A binder for this site on the Campylobacter urease accessory protein UreE has to cover greasy side chains while satisfying the charged and polar groups scattered among them. Part of the site is a helix, with leucine, alanine and tyrosine beside a glutamate. Another part is a loop, where methionine and phenylalanine sit among an aspartate and backbone groups in need of hydrogen bonds.

The target sequence was: MILLQNKIKHYDLNKECDFLELSWFDTFKKILRTTTLKGLDVAIKMPDNKGLNHNDCLYDEDFLILVKIKPEKVLKIHIENEYNLALISYQVGNMHLNLFYKDHKLLTLEQNSIIRFLEKFNIKYEKCEEILEPKYMLDMPSFIQVDPNFKLIKE

The starting design, a 70-residue minibinder with three helices, was: MIDKEEFIAELRRKARQIEDPEKKFAFLAGNLARLAAAESEELAEEVLRSLRRTYREKGIDGVMREIFDQ

The predicted pose of the binder on its target:
């Protein structure tokens, strides 16, 4: 078992790589035991709650271990004015979904309840696949949803 | 149970780390409205209305003052 506790800032991508495939929910966990793609048993024990971003390097010896966050089906929501910005930010949270901000767009997981809301208010959006990373998260820690099945139950 | 004083202190700290005014407003409005909604939907709507007006009239610095410099 390899203990992973630190992010490594400078690493040589020419080295052989192994990967930790994580759902975006797992990226916020301080403590996680899992297996790499190549079958290595690892324990993650991070010193803070900042989370793991895509391509973060957690191991740099004879080979690298890089974080690989699985893409999600998301709604990429257009921000047209401050009213819509505030409304979307509140309503997504009220539906128990997390909200991300990237490249002047709001992102949340694709769900029919959100689509109905957006269409009711004539808010422009696109369906796409995105990698959701902690650095783009808008929600305070007390509001981060930790039950991945909750979002799949409400259709 | 959310400790409102701790929540507001942490909210301020995180907001200061956000440089993009649009991102900062989304962060503040969404989280404060959710905090207010624990008391009532009417309070959450009032918070959103107030913050939206302030952002339009005084920008993100006005929003920061409205929330934190009371």
């Amino acid at each position: 078992m390899i203990l992973l506790q630190n992010k490594i800032k400078h690493y040589d991508l020419n080295k052989e790589c192994d990967f930790l495939e994580l759902s975006w929910f797992d990226t916020f966990k301080k403590i996680l035991r899992t297996t790499t793609l190549k079958g290595l048993d690892v324990a993650i024990k991070m010193p803070d709650n900042k989370g793991l971003n895509h391509n973060d390097c957690l191991y740099d010896e004879d080979f690298l271990i890089l974080v690989k966050i699985k893409p999600e089906k998301v709604l990429k929501i257009h921000i047209e004015n401050e009213y819509n910005l505030a409304l979307i930010s509140y309503q997504v949270g009220n539906m128990h979904l997390n909200l991300f901000y990237k490249d002047h767009k709001l992102l949340t997981l694709e769900q029919n309840s959100i689509i109905r809301f957006l269409e009711k208010f004539n808010i422009k959006y696109e369906k796409c696949e995105e990698i959701l990373e902690p650095k783009y998260m808008l929600d305070m820690p007390s509001f981060i949803q930790v039950d991945p099945n909750f979002k799949l139950i409400k259709e | 149970m959310i400790d409102k004083e701790e929540f507001i202190a942490e909210l301020r700290r995180k907001a200061r780390q956000i440089e993009d005014p649009e991102k900062k407003f989304a962060f503040l409005a969404g989280n404060l409205a959710r905090l207010a909604a624990a008391e009532s939907e009417e309070l959450a709507e009032e918070v959103l209305r107030s913050l939206r007006r302030t952002y339009r009239e005084k920008g993100i610095d006005g929003v920061m003052r409205e929330i934190f410099d009371q």

All structures and binding outcomes here were computed, not measured. Residues numbered up to 70 are the binder's, and all higher numbers are the target's.

At the start, the binder's first helix lay against M140 and F143 of the target loop, its third faced the target helix, and its second spanned both and reached Y101. Each variant was made from the working design, the best one found up to that point.

The first variant changed E to D at position 22, F to L at 25 and A to S at 26, and appeared to impair predicted binding severely. E22 had hydrogen-bonded to the target's Y101 and H104, while F25 and A26 covered L85. The model could not place the variant reliably. Aspartate's shorter reach and a thinner hydrophobic cover are both plausible causes.

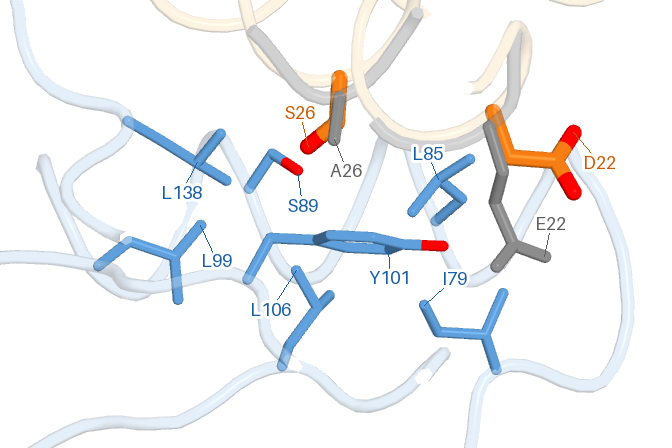
E to D at 22 and A to S at 26, overlaid on the earlier pose near target I79, L85 and Y101, with old side chains gray, new ones orange and target residues blue. Here and below, any dashes link polar atoms that lie close in one sampled model; only those that persist from model to model count as bonds in the text.

After K to R at position 23, A to L at 37 and Y to F at 55, predicted affinity decreased sharply. K23 had lain along the target's Y101 and L138 and hydrogen-bonded to the backbone of K135. A37 had met Y90, and Y55 had met E82. No trustworthy complex emerged, so the effects of a broader cation, added bulk and a missing hydroxyl could not be separated.

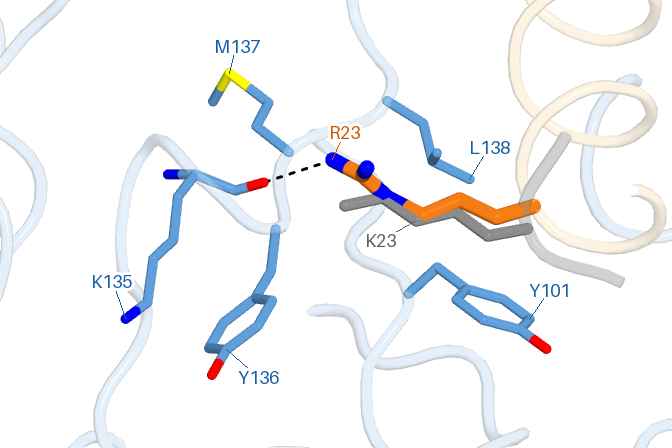
K to R at 23, with target Y101, K135 and L138.

A binder with F to Y at position 7, F to L at 27 and E to R at 41 was a much weaker predicted hit than the working design. Y7 kept the contacts with target M140 and F143 and added I144, and R41 gained a hydrogen bond to Y90. However, L27 no longer reached M140, and the binder's N31 and R34 came away from F143. A looser hold on the loop may have outweighed the gains.

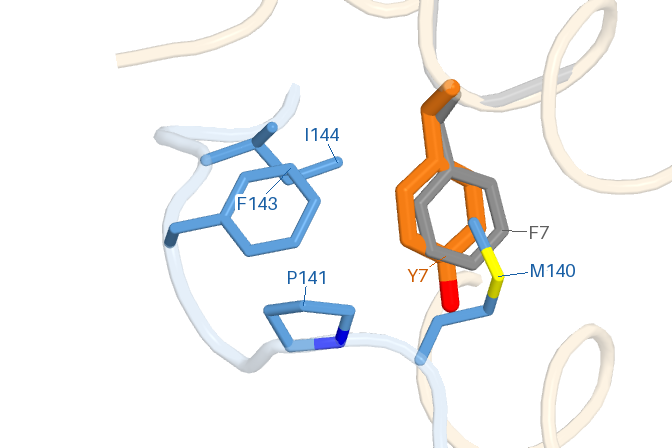
F to Y at 7, with the old binder overlaid on the new pose near target M140, F143 and I144.

The variant with F to M at position 25, R to K at 34 and A to T at 37 was compared with the working design, and its modelled binding was judged far worse. R34 had formed a salt bridge with the target's D139 while touching G93 and F143. Lysine keeps the charge but lacks arginine's reach and flat end, and methionine cannot mimic the F25 ring over L85 and A86. Without a dependable pose, these explanations remained guesses.

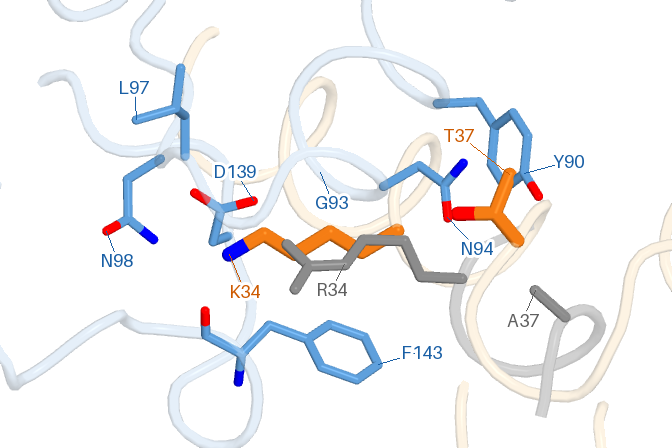
R to K at 34 and A to T at 37, overlaid on the earlier pose near target Y90, D139 and F143.

For F to L at position 7, E to H at 22 and N to L at 31, the model expected binding to fall steeply. N31 had hydrogen-bonded to the target backbone at L138 and M140, something a leucine side chain cannot do. The F7 ring and the E22 carboxylate went too, so anchors at both ends of the site changed at once, and the binder's placement became uncertain.

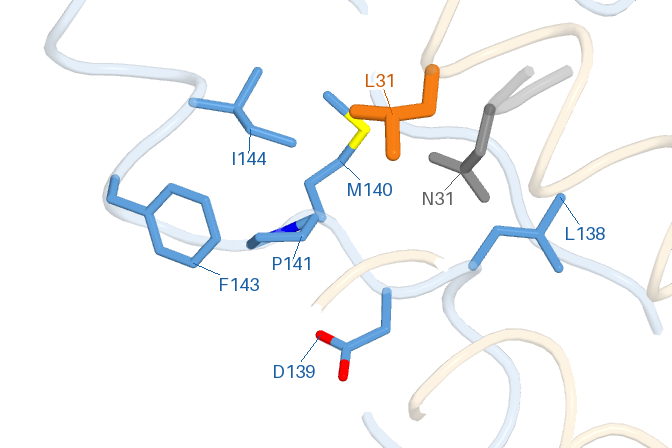
N to L at 31, with target L138, D139, M140 and F143.

Changing I to L at position 2, F to L at 27 and R to Y at 52 appeared to improve predicted binding. I2 had leaned on the target's F143, whereas L2 met P141 and formed backbone-to-backbone hydrogen bonds with S142 and I144. Y52 kept the contact with Y83 and added E82. L27 held both L138 and M140 this time, so leucine there was tolerable in the right company. The backbone pairing may have helped, though no mutation was tested alone. All three entered the working design.

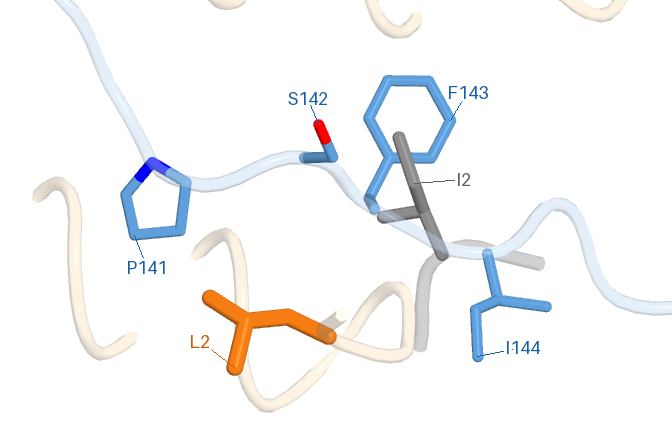
I to L at 2, with the old binder overlaid on the new pose near target P141, S142, F143 and I144.

Following L to E at position 35 alone, computed affinity decreased greatly. L35 had rested against the target's F143, while E35 found no lasting partner. The binder's L2 also lost its backbone bond to S142. A carboxylate is costly to strip of water and a poor match for a phenyl ring's face, which suggests that this position needed a nonpolar side chain.

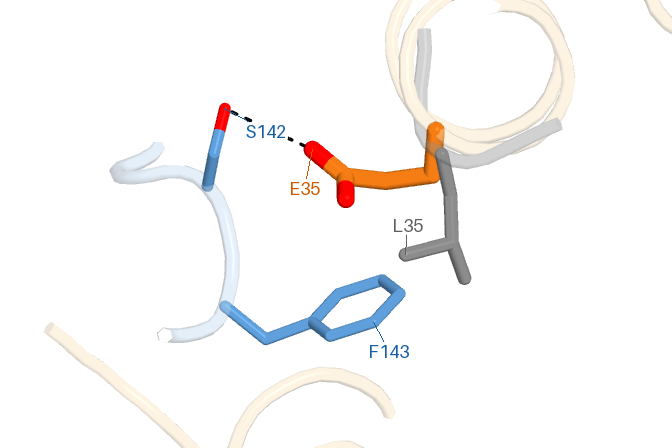
L to E at 35, with target S142 and F143.

With K to M at position 4, A to G at 33 and E to L at 45, the binder was a stronger predicted hit. Neither K4 nor E45 had engaged the target consistently. M4 now reached F150, L45 grazed Y83 and L87, and G33 kept only a trace of alanine's contact with Y90. Trading peripheral charges for nonpolar groups may have widened the hydrophobic interface, although the binder's F7 and L11 let go of M140. All three mutations were carried forward.

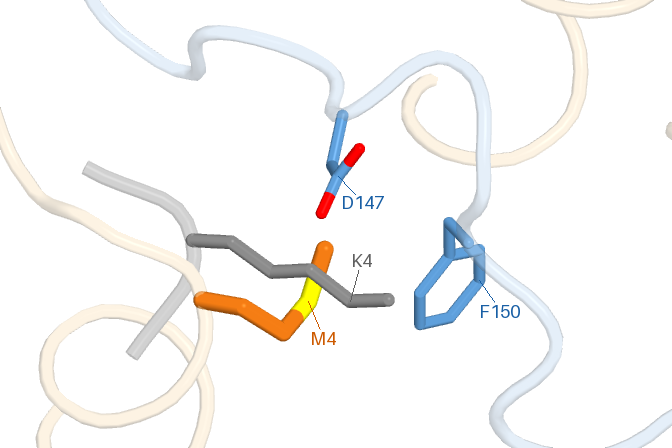
K to M at 4, with target D147 and F150.

A variant carrying F to Q at position 7, E to R at 46 and L to R at 51 was judged far worse in predicted binding. None of the old residues had a stable target contact in the working design, and of the new ones only Q7 found one, at F143. The binder shifted, and its K23 lost the hydrogen bond to K135. Replacing two hydrophobic residues with polar ones may have disturbed the binder's own packing.

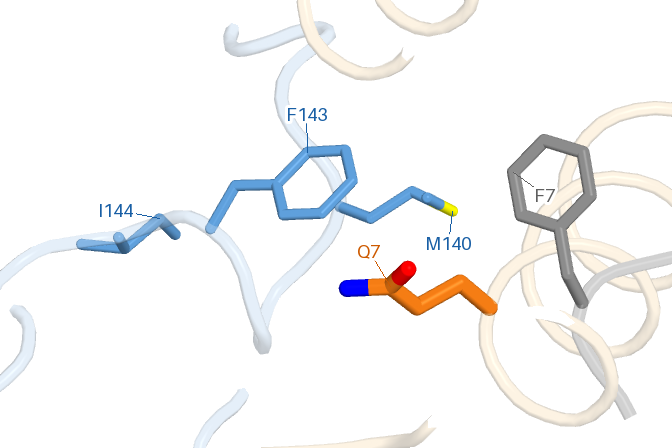
F to Q at 7, with target M140, F143 and I144.

For M to Y at position 4, F to M at 25 and E to L at 46, binding was expected to drop a long way. Y4 still met the target's F150, and L46 stayed out of the interface. M25 touched L85 in place of E82 and A86, while the binder's A26 lost L85 and D20 no longer nestled against Y101. Removing the ring may have unsettled this end of the second helix.

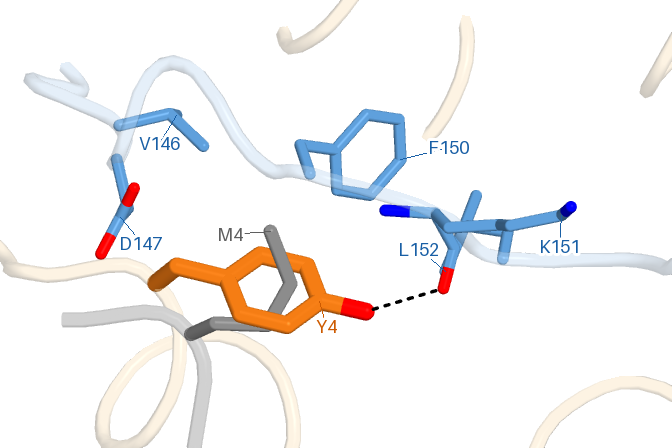
M to Y at 4, with target D147, F150 and L152.

Mutating L to M at position 32, A to Y at 37 and Q to Y at 70 appeared to leave predicted binding about the same. Y37 kept the target's Y90 and added N94, while M32 and Y70 had no persistent partners. Elsewhere, the binder's F7 and E10 gained contact with M140, but K14 lost a salt bridge to D139. Gains and losses may have cancelled, and the mutations were not kept.

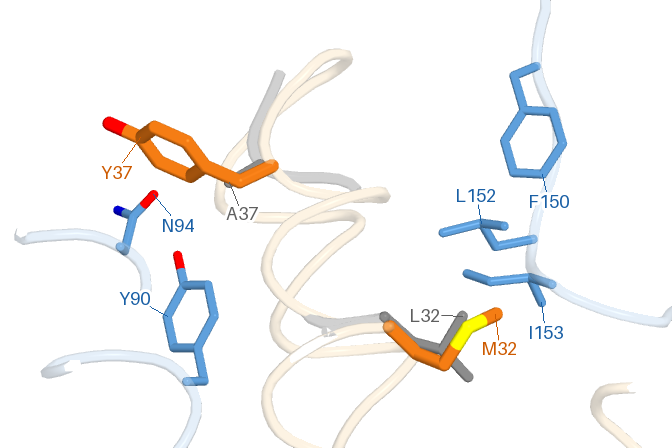
A to Y at 37 and L to M at 32, with target Y90, N94 and L152.

Modelled affinity after F to L at position 7, F to V at 25 and S to F at 50 decreased markedly. L7 picked up the target's F143, and F50 made no regular contact. V25 exchanged E82 and A86 for L85, the binder moved, and the bridge from K14 to D139 broke. Valine covers less surface than phenylalanine and favors helices less, and either property could have contributed.

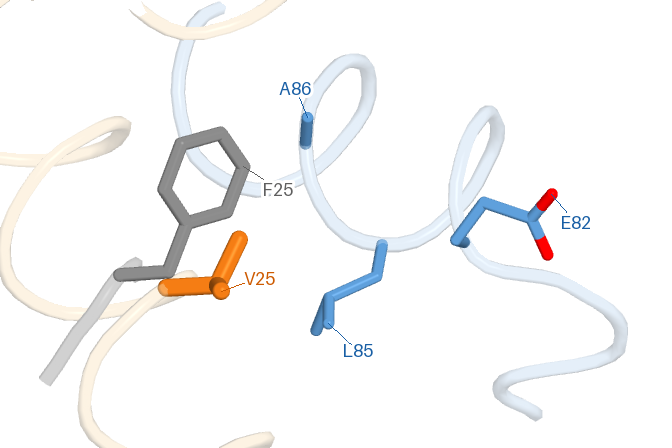
F to V at 25, with target E82, L85 and A86.

The binder with L to R at position 2, L to M at 48 and Y to M at 52 came out as a far weaker predicted hit. R2 lost leucine's light touch on the target's F143. M48 preserved the contacts with A86, L87 and Y90, while M52 kept Y83 but traded E82 for A86. The pose changed and K14 again parted from D139, yet these contacts did not clearly explain so large a drop.

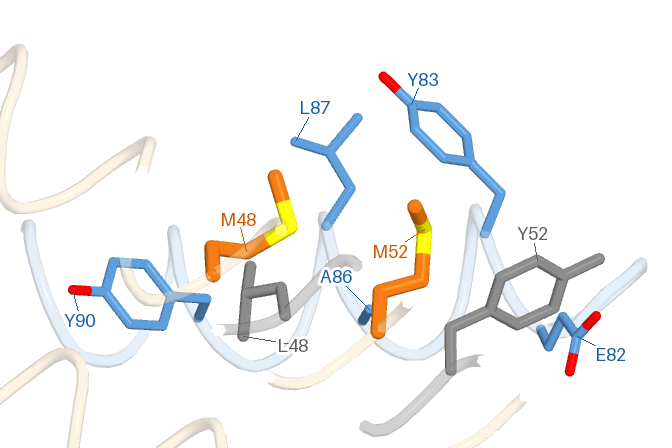
L to M at 48 and Y to M at 52, with target E82, Y83, A86, L87 and Y90.

The variant with only L to V at position 11 was set against the working design, and its predicted binding was judged better. Neither side chain held a consistent contact with the target, so contacts did not explain the gain. A smaller residue may have let the first helix settle differently. V11 joined the working design.

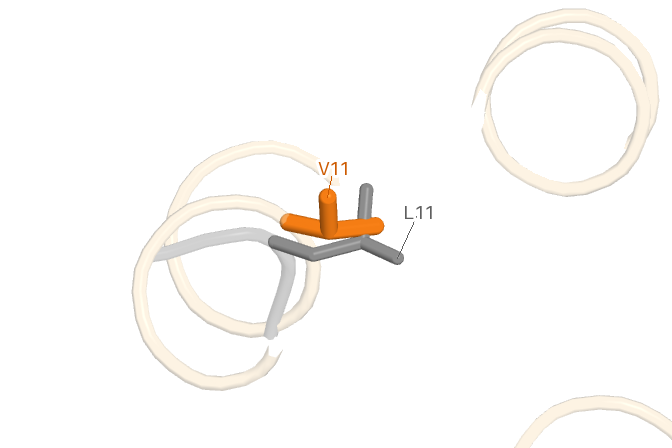
L to V at 11, with no target residue near enough to be drawn.

For E to K at position 22, L to V at 43 and L to K at 45, the model expected binding to fall. K22 gave up glutamate's hydrogen bonds to the target's Y101 and H104 and formed a salt bridge with E82. V43 stayed clear of the target, and K45 only brushed Y83. The binder slid, and L2 lost its backbone bonds to S142 and I144. The new ion pair apparently did not repay those losses.

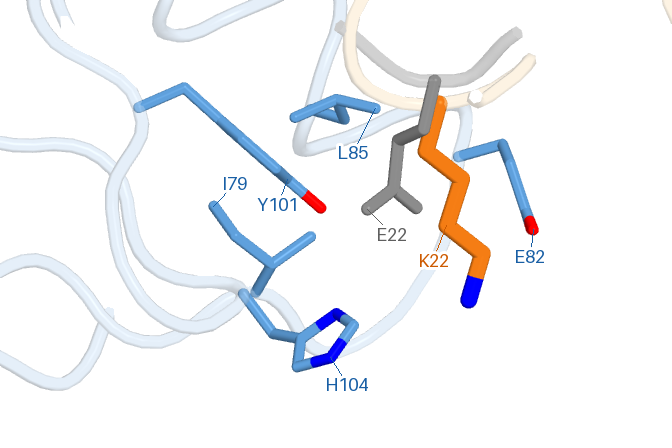
E to K at 22, with target E82, L85, Y101 and H104.

Changing F to V at position 25, L to V at 27 and A to L at 29 appeared to impair computed binding heavily. V25 traded the target's E82 for L85, V27 lost D139, and L29 remained on A86. The binder's K23 also lost its bond to K135, and A26 left L138. Redistributing bulk along this helix probably spoiled its fit, despite new polar contacts elsewhere.

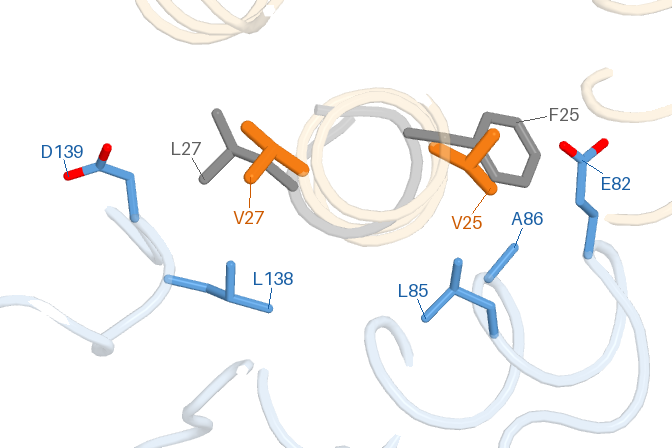
F to V at 25 and L to V at 27, with target E82, L85, A86, L138 and D139.

The best design overall combined I to L at position 2, K to M at 4, L to V at 11, F to L at 27, A to G at 33, E to L at 45 and R to Y at 52. It was predicted to bind far better than the start, with a confidently modelled interface.

Its sequence was: MLDMEEFIAEVRRKARQIEDPEKKFALLAGNLGRLAAAESEELALEVLRSLYRTYREKGIDGVMREIFDQ

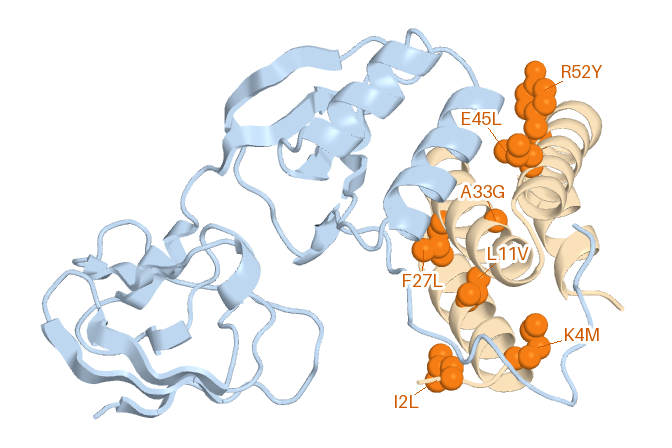
The whole final complex, with the target pale blue, the binder pale orange and side chains that differ from the start as orange spheres.

For this target, the predictions favored a second helix with polar anchors around a close-fitting nonpolar face. The anchors were glutamate at 22 for the target's Y101 and H104, lysine at 23 for the K135 backbone, and asparagine at 31 and arginine at 34 for the loop backbone. The face had phenylalanine at 25 and alanines at 26 and 29 against the target helix, with leucines at 27 and 35 on L138 and F143. Of these, only position 35 was tested alone, so the other preferences are less certain.

Around that helix, the favored design paired the backbone at position 2 with target S142 and I144, and set K14 and R56 against the acidic D139 and E82. Leucine at 48 covered A86, L87 and Y90, and tyrosine at 52 lay over E82 and Y83. Valine was preferred to leucine at 11, and position 37 had room for tyrosine.

The predictions argued most directly against a negative charge at 35. Every variant that replaced E22 or F25 also fared worse, always alongside other mutations, and new contacts tended not to pay when the binder moved out of its established pose to make them.